Nanobody edits against a DUF1376 domain-containing protein

The target is a DUF1376 domain-containing protein from the bacterium Candidatus Liberibacter solanacearum, and the chain used here may be only one domain of it. The binder is a nanobody of 113 residues. Both are numbered sequentially along the chains shown, so the nanobody numbers do not follow an antibody scheme.

Target sequence: MVNNRPWYKRYPADFISGVLELTLEQKGAYSIIIDLMYDRGGALPDNDKYIAGVCGCSIRKWRSIRIVLEKANKIFSKEGIFIIIALKKR

Starting nanobody: EVQLVESGGGVVQPGGSLRLSCVASRIGYILKIMAWYRQTPGNQRDWLATIFLGLPTSYADSVKGRFTVSRDNAKNTVYLQMNSLRPEDTALYYCRDVVHDYWGQGTLVTVSS

This is the structural model for those sequences.
Amino acid sequence: MVNNRPWYKRYPADFISGVLELTLEQKGAYSIIIDLMYDRGGALPDNDKYIAGVCGCSIRKWRSIRIVLEKANKIFSKEGIFIIIALKKR
Amino acid sequence: EVQLVESGGGVVQPGGSLRLSCVASRIGYILKIMAWYRQTPGNQRDWLATIFLGLPTSYADSVKGRFTVSRDNAKNTVYLQMNSLRPEDTALYYCRDVVHDYWGQGTLVTVSS
Repeated sequence: MVNNRPWYKRYPADFISGVLELTLEQKGAYSIIIDLMYDRGGALPDNDKYIAGVCGCSIRKWRSIRIVLEKANKIFSKEGIFIIIALKKR
Repeated sequence: EVQLVESGGGVVQPGGSLRLSCVASRIGYILKIMAWYRQTPGNQRDWLATIFLGLPTSYADSVKGRFTVSRDNAKNTVYLQMNSLRPEDTALYYCRDVVHDYWGQGTLVTVSS
């Protein structure tokens, strides 16, 4: 069963170097999406309304951030599921 | 081992509706992440929708507004409601347990006059 307090290892230098070119809001959205991924046992739906709601922004704002994160190879979607490229797995 | 069984396929006229079902054979089996696909001869399977336990559903652009996925946890069943059917929707439809990569045998939908 999924534990009620999931955790994951993060290497600060890898994370920082991977997000240097992102704006503040893009860094924030990416950080939330990573945490949400681990909190949901690795299953994060590709649903713009849902992601925008969790990030605390409009759907329009989320869609603009999503484009940047996809171009930066931070996230991609396959068959309705978001997949995040792990930072420390270099 | 769990078997997934699709049903509800058949022949329907253009503009019609059809509801497909996918049931797991084992009592008490939990359908965490399920997806629907379709395939025509000689082509790759096309992804249609993914439904999550307790989270929102995702749809392929090609079927948004016409197809709806739902679930009945008491019956260990997921459904694909297809509305406004077109001849190009004619295909073999599969359900898949995404977590374990189990597939059903498929159910045939034919949309023709």

Every structure and every binding effect described here came from computation; none was measured in the lab.

In the starting model, the second binding loop (CDR2) covered much of the site. The binder's Phe52 lay against the target's Ala43, Pro45 and Ile81, and its Leu55 against Pro45 and Tyr50. Pro56 touched Asn47 and Tyr50, while the backbone of Thr57 hydrogen-bonded to Asn47. The side chain of Thr50 hydrogen-bonded to the backbone of the target's Glu79 and touched Ile81; that of Ser58 hydrogen-bonded to the backbone of Asp46 and Gly80. Around Glu79, the binder's framework residues Tyr37 and Trp47 each made a hydrogen bond, and Arg96, in the third loop (CDR3), formed a salt bridge. Ile33, in the first loop (CDR1), made only light contact with Ala43 and Ile81.

Each variant below was built on the working design, meaning the best one up to that point, and was compared with it.

1. Modeling suggested that, upon T50L + L55K, the binder lost a great deal of affinity for the target. The working design was kept. Thr50 had bonded to the backbone of Glu79, and Leu55 had sat on Pro45 and Tyr50. The model could not place either new side chain reliably. Leu cannot make a side-chain hydrogen bond, and Lys brings charge to a greasy contact, so either edit may have hurt.

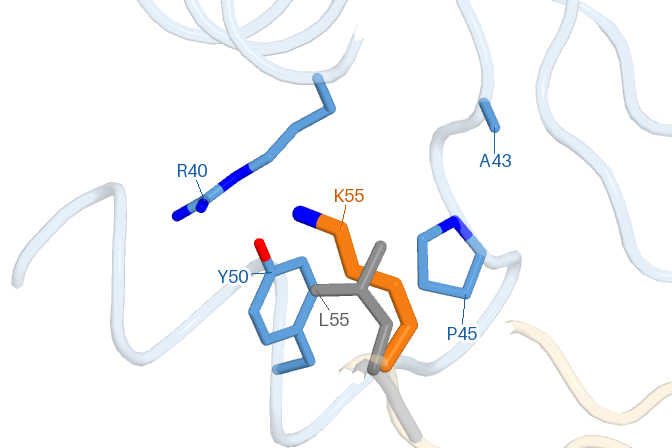
L55K near the target's Arg40, Ala43, Pro45 and Tyr50, laid onto the earlier pose, with the old side chain gray, the new one orange and target residues blue. Throughout, dashed lines are the polar contacts of just the one model drawn; some don't hold up in repeat predictions, and the text doesn't count them.

2. Judged against the working design, F52L + L55R + S58Y + R96I conferred far weaker predicted binding to the target, and was not carried forward. The edits touched Phe52 and Leu55 on the nonpolar patch, Ser58 at the backbone of Asp46 and Gly80, and Arg96 at Glu79. No dependable new contacts were modelled. Ile has no charge with which to replace the Arg96 salt bridge, a likely part of the loss, though four edits came together.

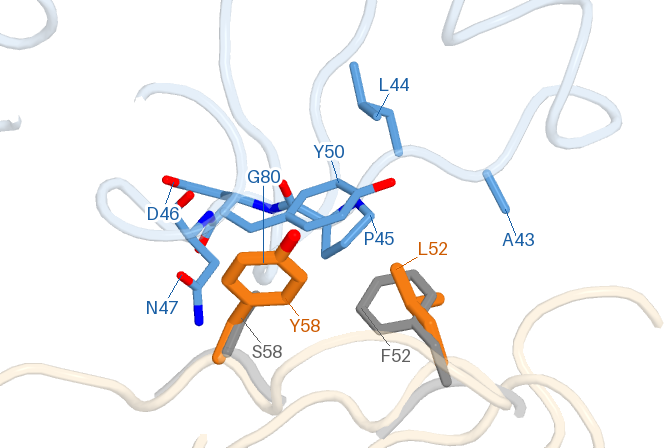
S58Y and F52L beside the target's Ala43, Pro45, Asp46 and Gly80, laid onto the earlier pose.

3. S58D was predicted to render the binder far less potent at binding the target than the working design, which stayed in place. Ser58 had hydrogen-bonded to the backbone of Asp46 and Gly80 and rested on Gly80. Where Asp58 would settle was uncertain. Its negative charge probably sat poorly near the target's acidic Asp46 and Glu79.

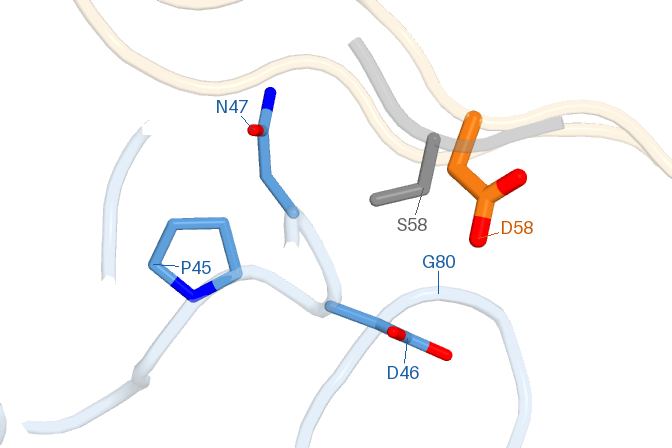
S58D near the target's Asp46, Asn47 and Gly80.

4. For the F52M variant, the interface with the target was modelled to bind worse, so Phe52 remained. Its ring had covered Ala43, Pro45 and Ile81. The model gave Met52 no trustworthy position. Met is also nonpolar, so the loss may reflect the missing flat aromatic ring rather than any change in polarity.

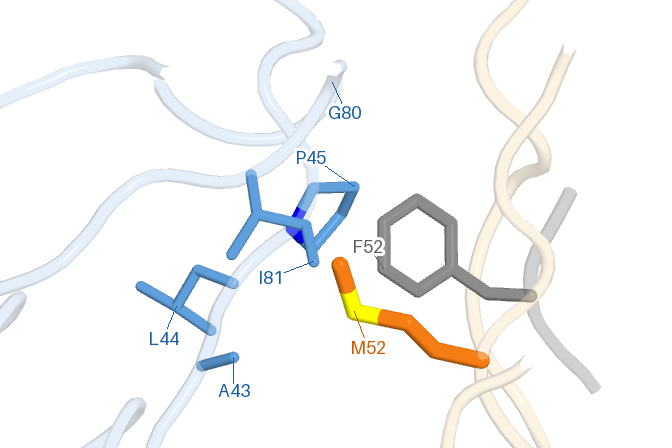
F52M against the target's Ala43, Pro45 and Ile81.

5. The T50Q + F52L + P56T + S58G variant's predicted affinity for the target decreased sharply, and the working design did not change. Thr50 and Ser58 had supplied side-chain hydrogen bonds to the target's backbone, Phe52 had covered the nonpolar patch, and Pro56 had touched Asn47 and Tyr50. None of the replacements was placed with confidence. Gly has no side chain to take over Ser58's bonds, but the edits cannot be separated.

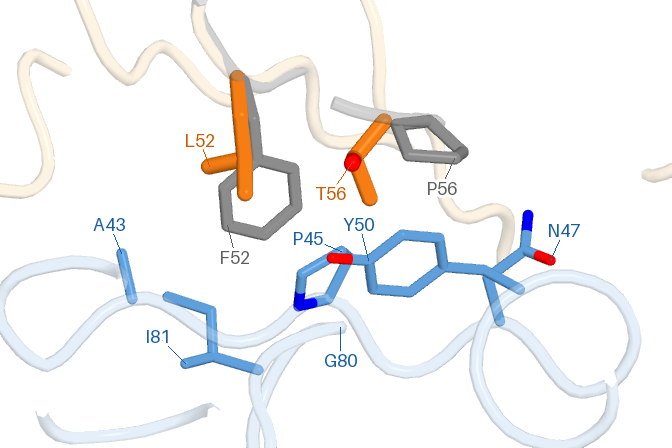
F52L and P56T near the target's Ala43, Pro45, Asn47 and Tyr50, laid onto the earlier pose.

6. Under T50M + T57S, predicted affinity for the target went down steeply; both threonines were retained. Thr50 had bonded through its side chain to the backbone of Glu79, while Thr57 had used its own backbone to reach Asn47. The modelled variant offered no firm contacts at either position. Met50 is bulkier and cannot replace the side-chain hydrogen bond, which makes it the likelier problem, though the pair was not split.

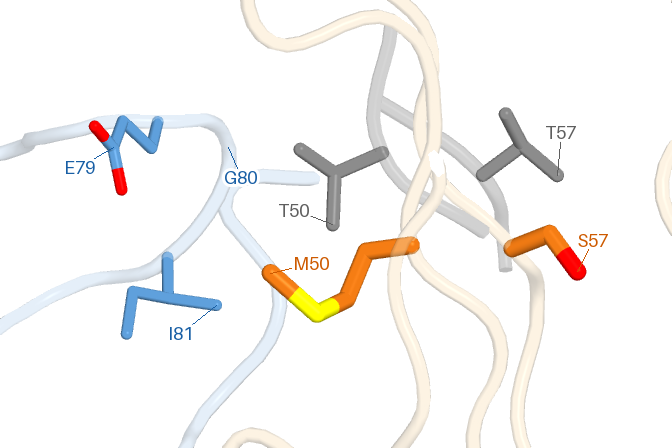
T50M and T57S with the target's Glu79, Gly80 and Ile81.

7. Modeling suggested that, upon L55M + T57L + S58Q + R96N, the binder lost much of its affinity for the target. Nothing was carried forward. Leu55 had rested on Pro45 and Tyr50, Thr57 had bonded to Asn47 through its backbone, Ser58 had held the backbone of Asp46 and Gly80, and Arg96 had paired with Glu79. The new arrangement was unresolved. Asn96 is polar but uncharged, so it could not restore the salt bridge.

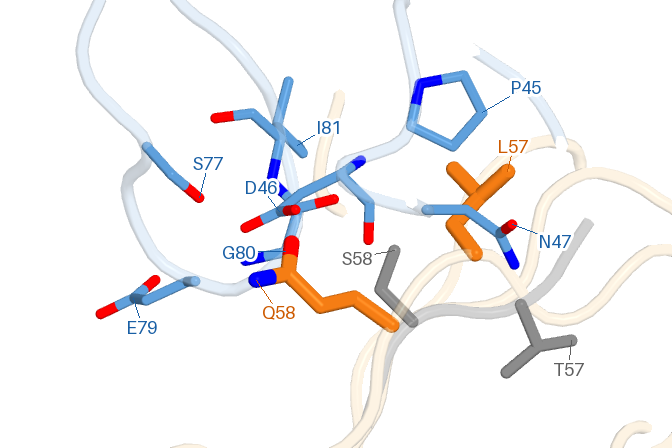
S58Q and T57L near the target's Asp46, Asn47 and Gly80, laid onto the earlier pose.

8. Judged against the working design, I33F + F52L + P56R + R96E conferred severely diminished predicted binding to the target, and the working design stood. Ile33 had made only light contact with Ala43 and Ile81; Phe52, Pro56 and Arg96 had been more firmly engaged. The model did not settle the new side chains. R96E would set a negative charge against the target's Glu79, a plausible source of repulsion within this group of four.

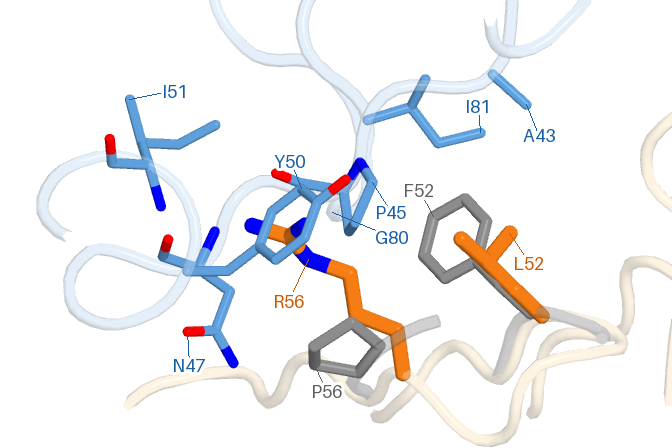
F52L and P56R beside the target's Ala43, Pro45, Asn47 and Tyr50, laid onto the earlier pose.

9. T50I + L55P was predicted to render the binder much less potent at binding the target than the working design, which was left as it was. The edits affected the Thr50 hydrogen bond to the backbone of Glu79 and the contact of Leu55 with Pro45 and Tyr50. Neither replacement had a clear modelled position. Ile50 is nonpolar and cannot form the lost side-chain bond; the share due to Pro55 is unknown.

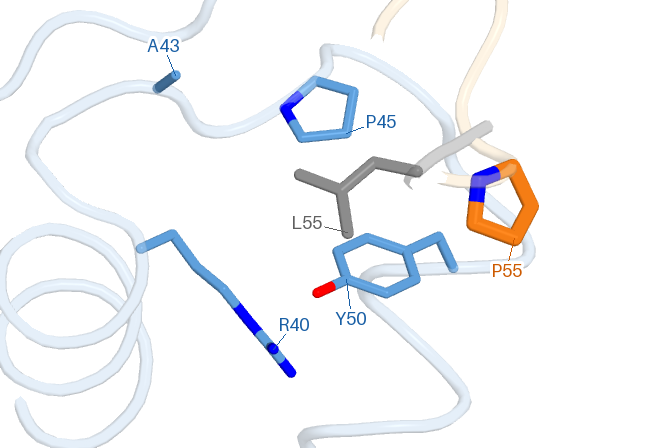
L55P near the target's Pro45 and Tyr50, laid onto the earlier pose.

10. For the I33N + T50R + F52E + L55V variant, the interface with the target was modelled to bind far worse, and these edits were dropped. They altered the light contact at Ile33, the Thr50 hydrogen bond, and the nonpolar contacts of Phe52 and Leu55. The resulting contacts could not be read. Glu52 would place charge where Phe52 had met Ala43, Pro45 and Ile81, a probable handicap, but no single edit was isolated.

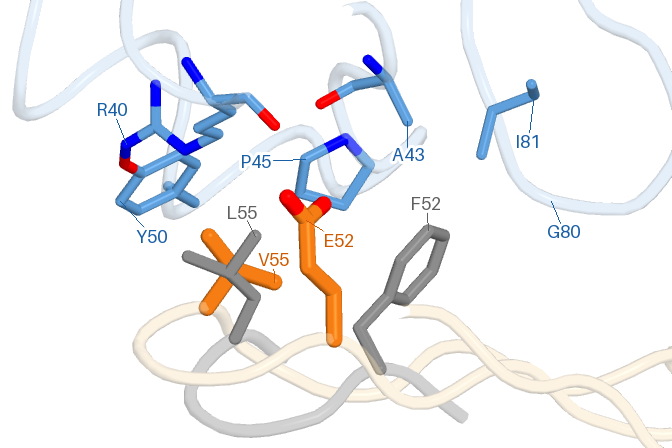
F52E and L55V against the target's Ala43, Pro45, Tyr50 and Ile81.

11. The L55W + S58Y variant's predicted affinity for the target decreased greatly, so Leu55 and Ser58 stayed. Leu55 had contacted Pro45 and Tyr50, while the small Ser58 had bonded to the backbone of Asp46 and Gly80. The replacements had no settled pose. Both are much larger, and crowding is a reasonable suspicion for the pair.

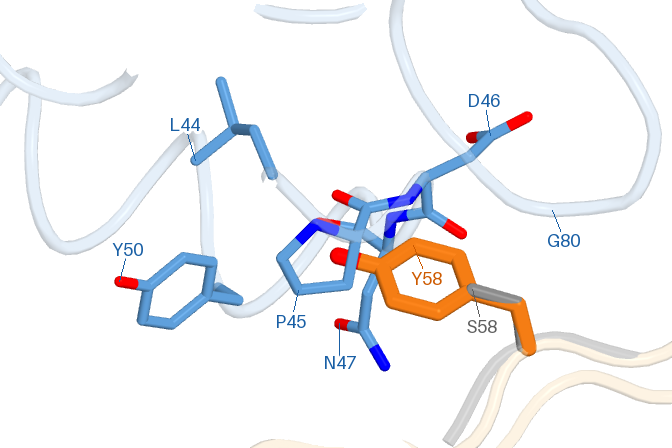
S58Y beside the target's Asp46, Asn47 and Gly80, laid onto the earlier pose.

12. Under S58N, predicted affinity for the target went up, and Asn58 entered the working design. Like Ser58, it hydrogen-bonded to the backbone of Asp46 and Gly80 and rested on Gly80. The pose shifted: Lys32 now touched Val2, the backbone of Leu53 bonded to Arg40, and Val99 met Gly42, while Pro56 and Thr57 let go of the target. Asn's neutral amide may suit the exposed backbone well, but the unchanged contacts at position 58 do not prove it.

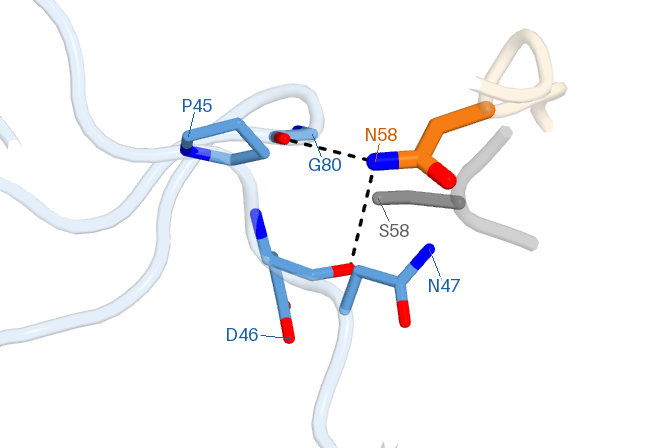
S58N with the target's Asp46 and Gly80.

13. Modeling suggested that, upon N58G + V99P, the binder lost affinity for the target. Asn58 and Val99 were therefore kept. Gly58 lost the bonds to the backbone of Asp46 and Gly80, and Pro99 no longer met Gly42. The pose moved again, gaining contacts from Thr50, Phe52 and Pro56 but losing Ile33's contact with Ala43 and Leu53's bond to Arg40. The absence of a side chain at Gly58 probably contributed, though V99P was never tested alone.

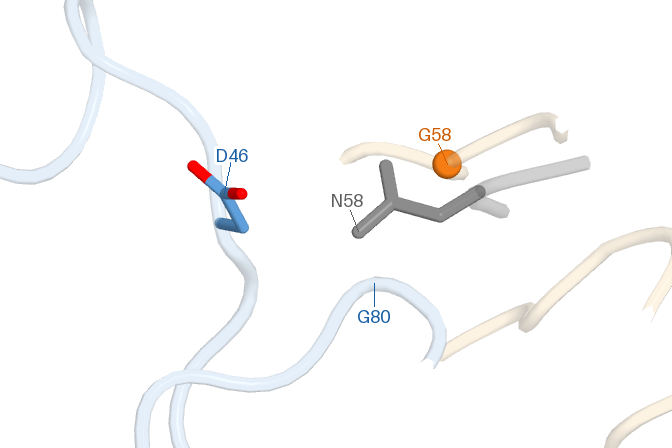
N58G near the target's Asp46 and Gly80.

14. Judged against the working design, I30R + K32N conferred improved predicted binding to the target, and both edits were carried forward. Ile30 and Lys32, in CDR1, had each touched the target's Val2. Arg30 made no lasting contact, and Asn32 only brushed Arg40 and Gly41. These contacts do not explain the gain, and the two edits were not separated.

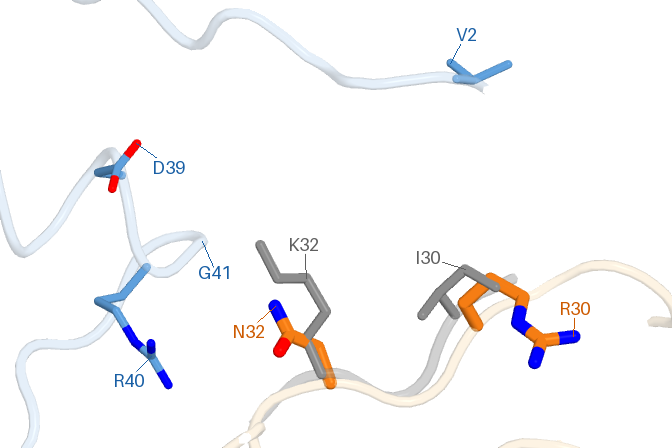
K32N and I30R near the target's Val2, Arg40 and Gly41.

15. N32Q + I33W + L55W + N58H was predicted to render the binder far less potent at binding the target than the working design, which was unchanged. Asn32 had made slight contact with Arg40 and Gly41, and Ile33 had sat on Ala43. Leu55 had lain against Arg40, Pro45 and Tyr50, and Asn58 had held the backbone of Asp46 and Gly80. No reliable new contacts emerged. All four side chains were larger than those they replaced, so crowding is possible.

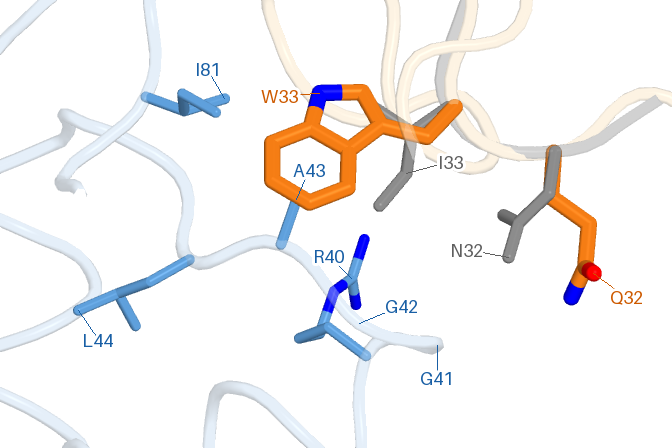
I33W and N32Q beside the target's Arg40, Gly41 and Ala43, laid onto the earlier pose.

16. For the I33L + L53D variant, the interface with the target was modelled to bind far worse, and neither edit was kept. Leu33 moved from Ala43 to Ile81. Asp53 lost the backbone hydrogen bond that Leu53 had made to Arg40, and Val99 came away from Gly42. The loss of several contacts at this edge fits the result, but does not show which edit mattered more.

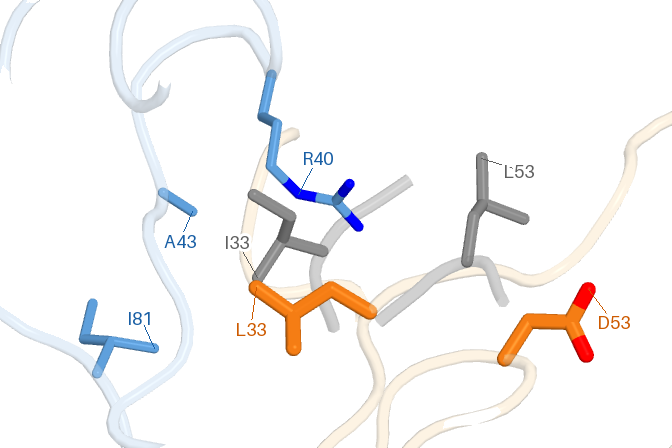
I33L and L53D near the target's Arg40, Ala43 and Ile81.

17. The I33V + L55V + T57P + H100R variant's predicted affinity for the target increased, and all four edits joined the working design. Val33 stayed on Ala43. Val55 kept Pro45 and Tyr50, gave up Arg40 and gained Asn47. Position 57 made no steady contact before or after, and Arg100 only grazed Met1. Val99 now also reached Ala43. The smaller Val side chains may have allowed a neater fit, but credit cannot be divided.

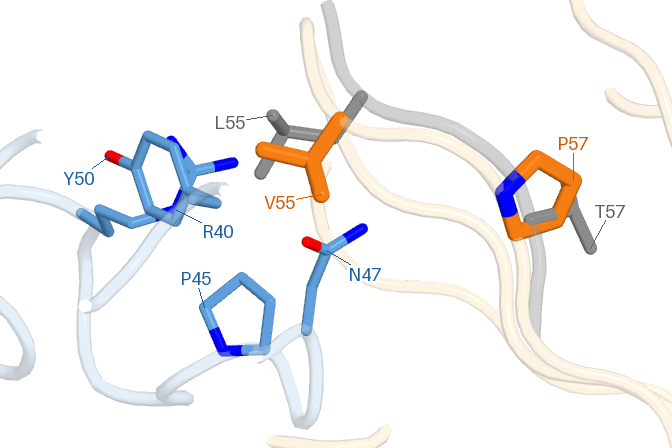
L55V and T57P with the target's Pro45, Asn47 and Tyr50.

18. Under V33I + F52W, predicted affinity for the target went down by a wide margin, so Val33 and Phe52 remained. Ile33 still met Ala43, and Trp52 touched more of the target than Phe52 had: Ala43 and Leu44 as well as Pro45 and Ile81. Yet Asn32 lost its bond to the backbone of Arg40, Asn58 its bond to Gly80, and Val99 its contact with Ala43. The larger Trp may have displaced these neighbors.

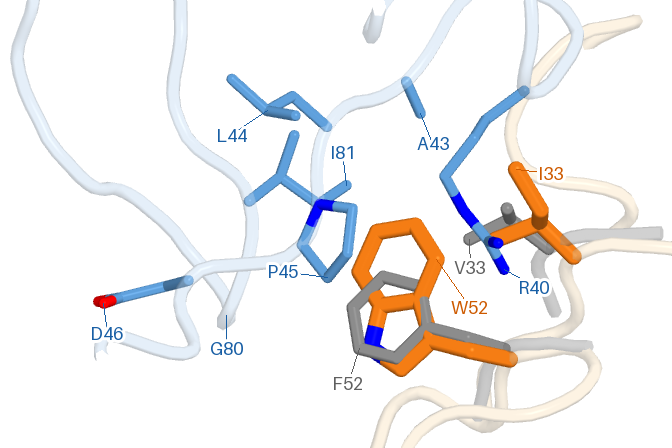
F52W and V33I near the target's Arg40, Ala43, Pro45 and Ile81.

19. Modeling suggested that, upon N58T, the binder lost affinity for the target, and Asn58 was retained. Thr58 still rested on Gly80 but made neither of Asn58's hydrogen bonds to the backbone of Asp46 and Gly80. Val99 also left Ala43. Thr can hydrogen-bond, but its shorter, branched side chain was probably a poorer match here.

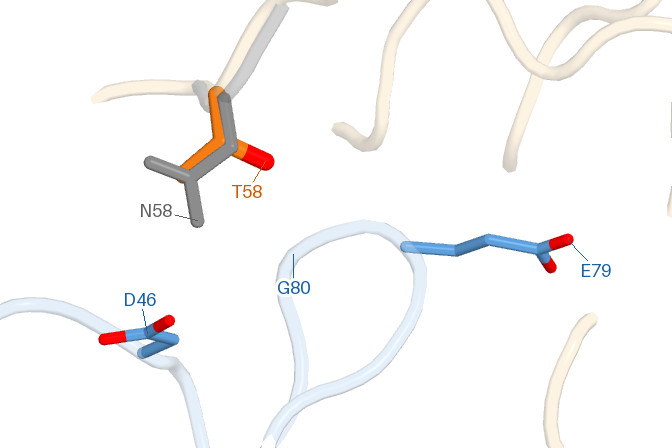
N58T with the target's Asp46 and Gly80.

The best design overall was therefore the one from variant 17, carrying I30R, K32N, I33V, L55V, T57P, S58N and H100R. Its predicted binding was far better than the starting nanobody's, and its interface was modelled with confidence.

Final nanobody: EVQLVESGGGVVQPGGSLRLSCVASRIGYRLNVMAWYRQTPGNQRDWLATIFLGVPPNYADSVKGRFTVSRDNAKNTVYLQMNSLRPEDTALYYCRDVVRDYWGQGTLVTVSS

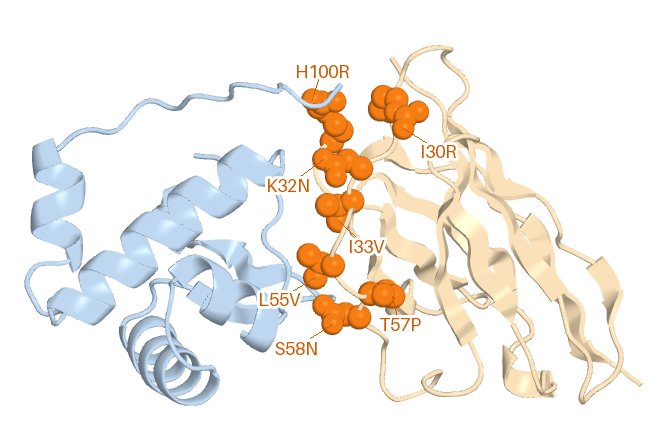
The whole final complex, with the target in pale blue, the binder in pale orange and the side chains that differ from the start as orange spheres.

What this target wants from a binder, as far as the predictions go, is a nonpolar CDR2 surface flanked by well-placed polar groups. At position 58, they favored Asn, whose side chain bonds to the backbone of the target's Asp46 and Gly80. Asp and Thr each did worse alone; Gly, Tyr, Gln and His appeared only in losing groups. At position 52, Phe was favored against Pro45 and Ile81: Met alone was worse, and groups containing Leu, Glu or Trp also lost.

Near Glu79, the safest course is to keep Arg96 for its salt bridge and Thr50 for its hydrogen bond to the backbone. Every group that changed either one lost heavily, though neither was tested alone. Tyr37 and Trp47 also bond there and were never varied.

At position 55, a modest nonpolar residue, Leu or Val, appears suitable against Pro45 and Tyr50; groups with Lys, Arg, Met, Pro or Trp lost. Val33 suits Ala43 in the final model, while Phe, Asn, Trp and Leu at 33 came only in losing groups. Asn32 and the backbone of Leu53 both bond to Arg40, and Val99 rests on Gly42 and Ala43; these contacts are worth preserving. The predictions advise against acidic side chains near Asp46 and Glu79, and against bulky replacements where a small side chain already fits.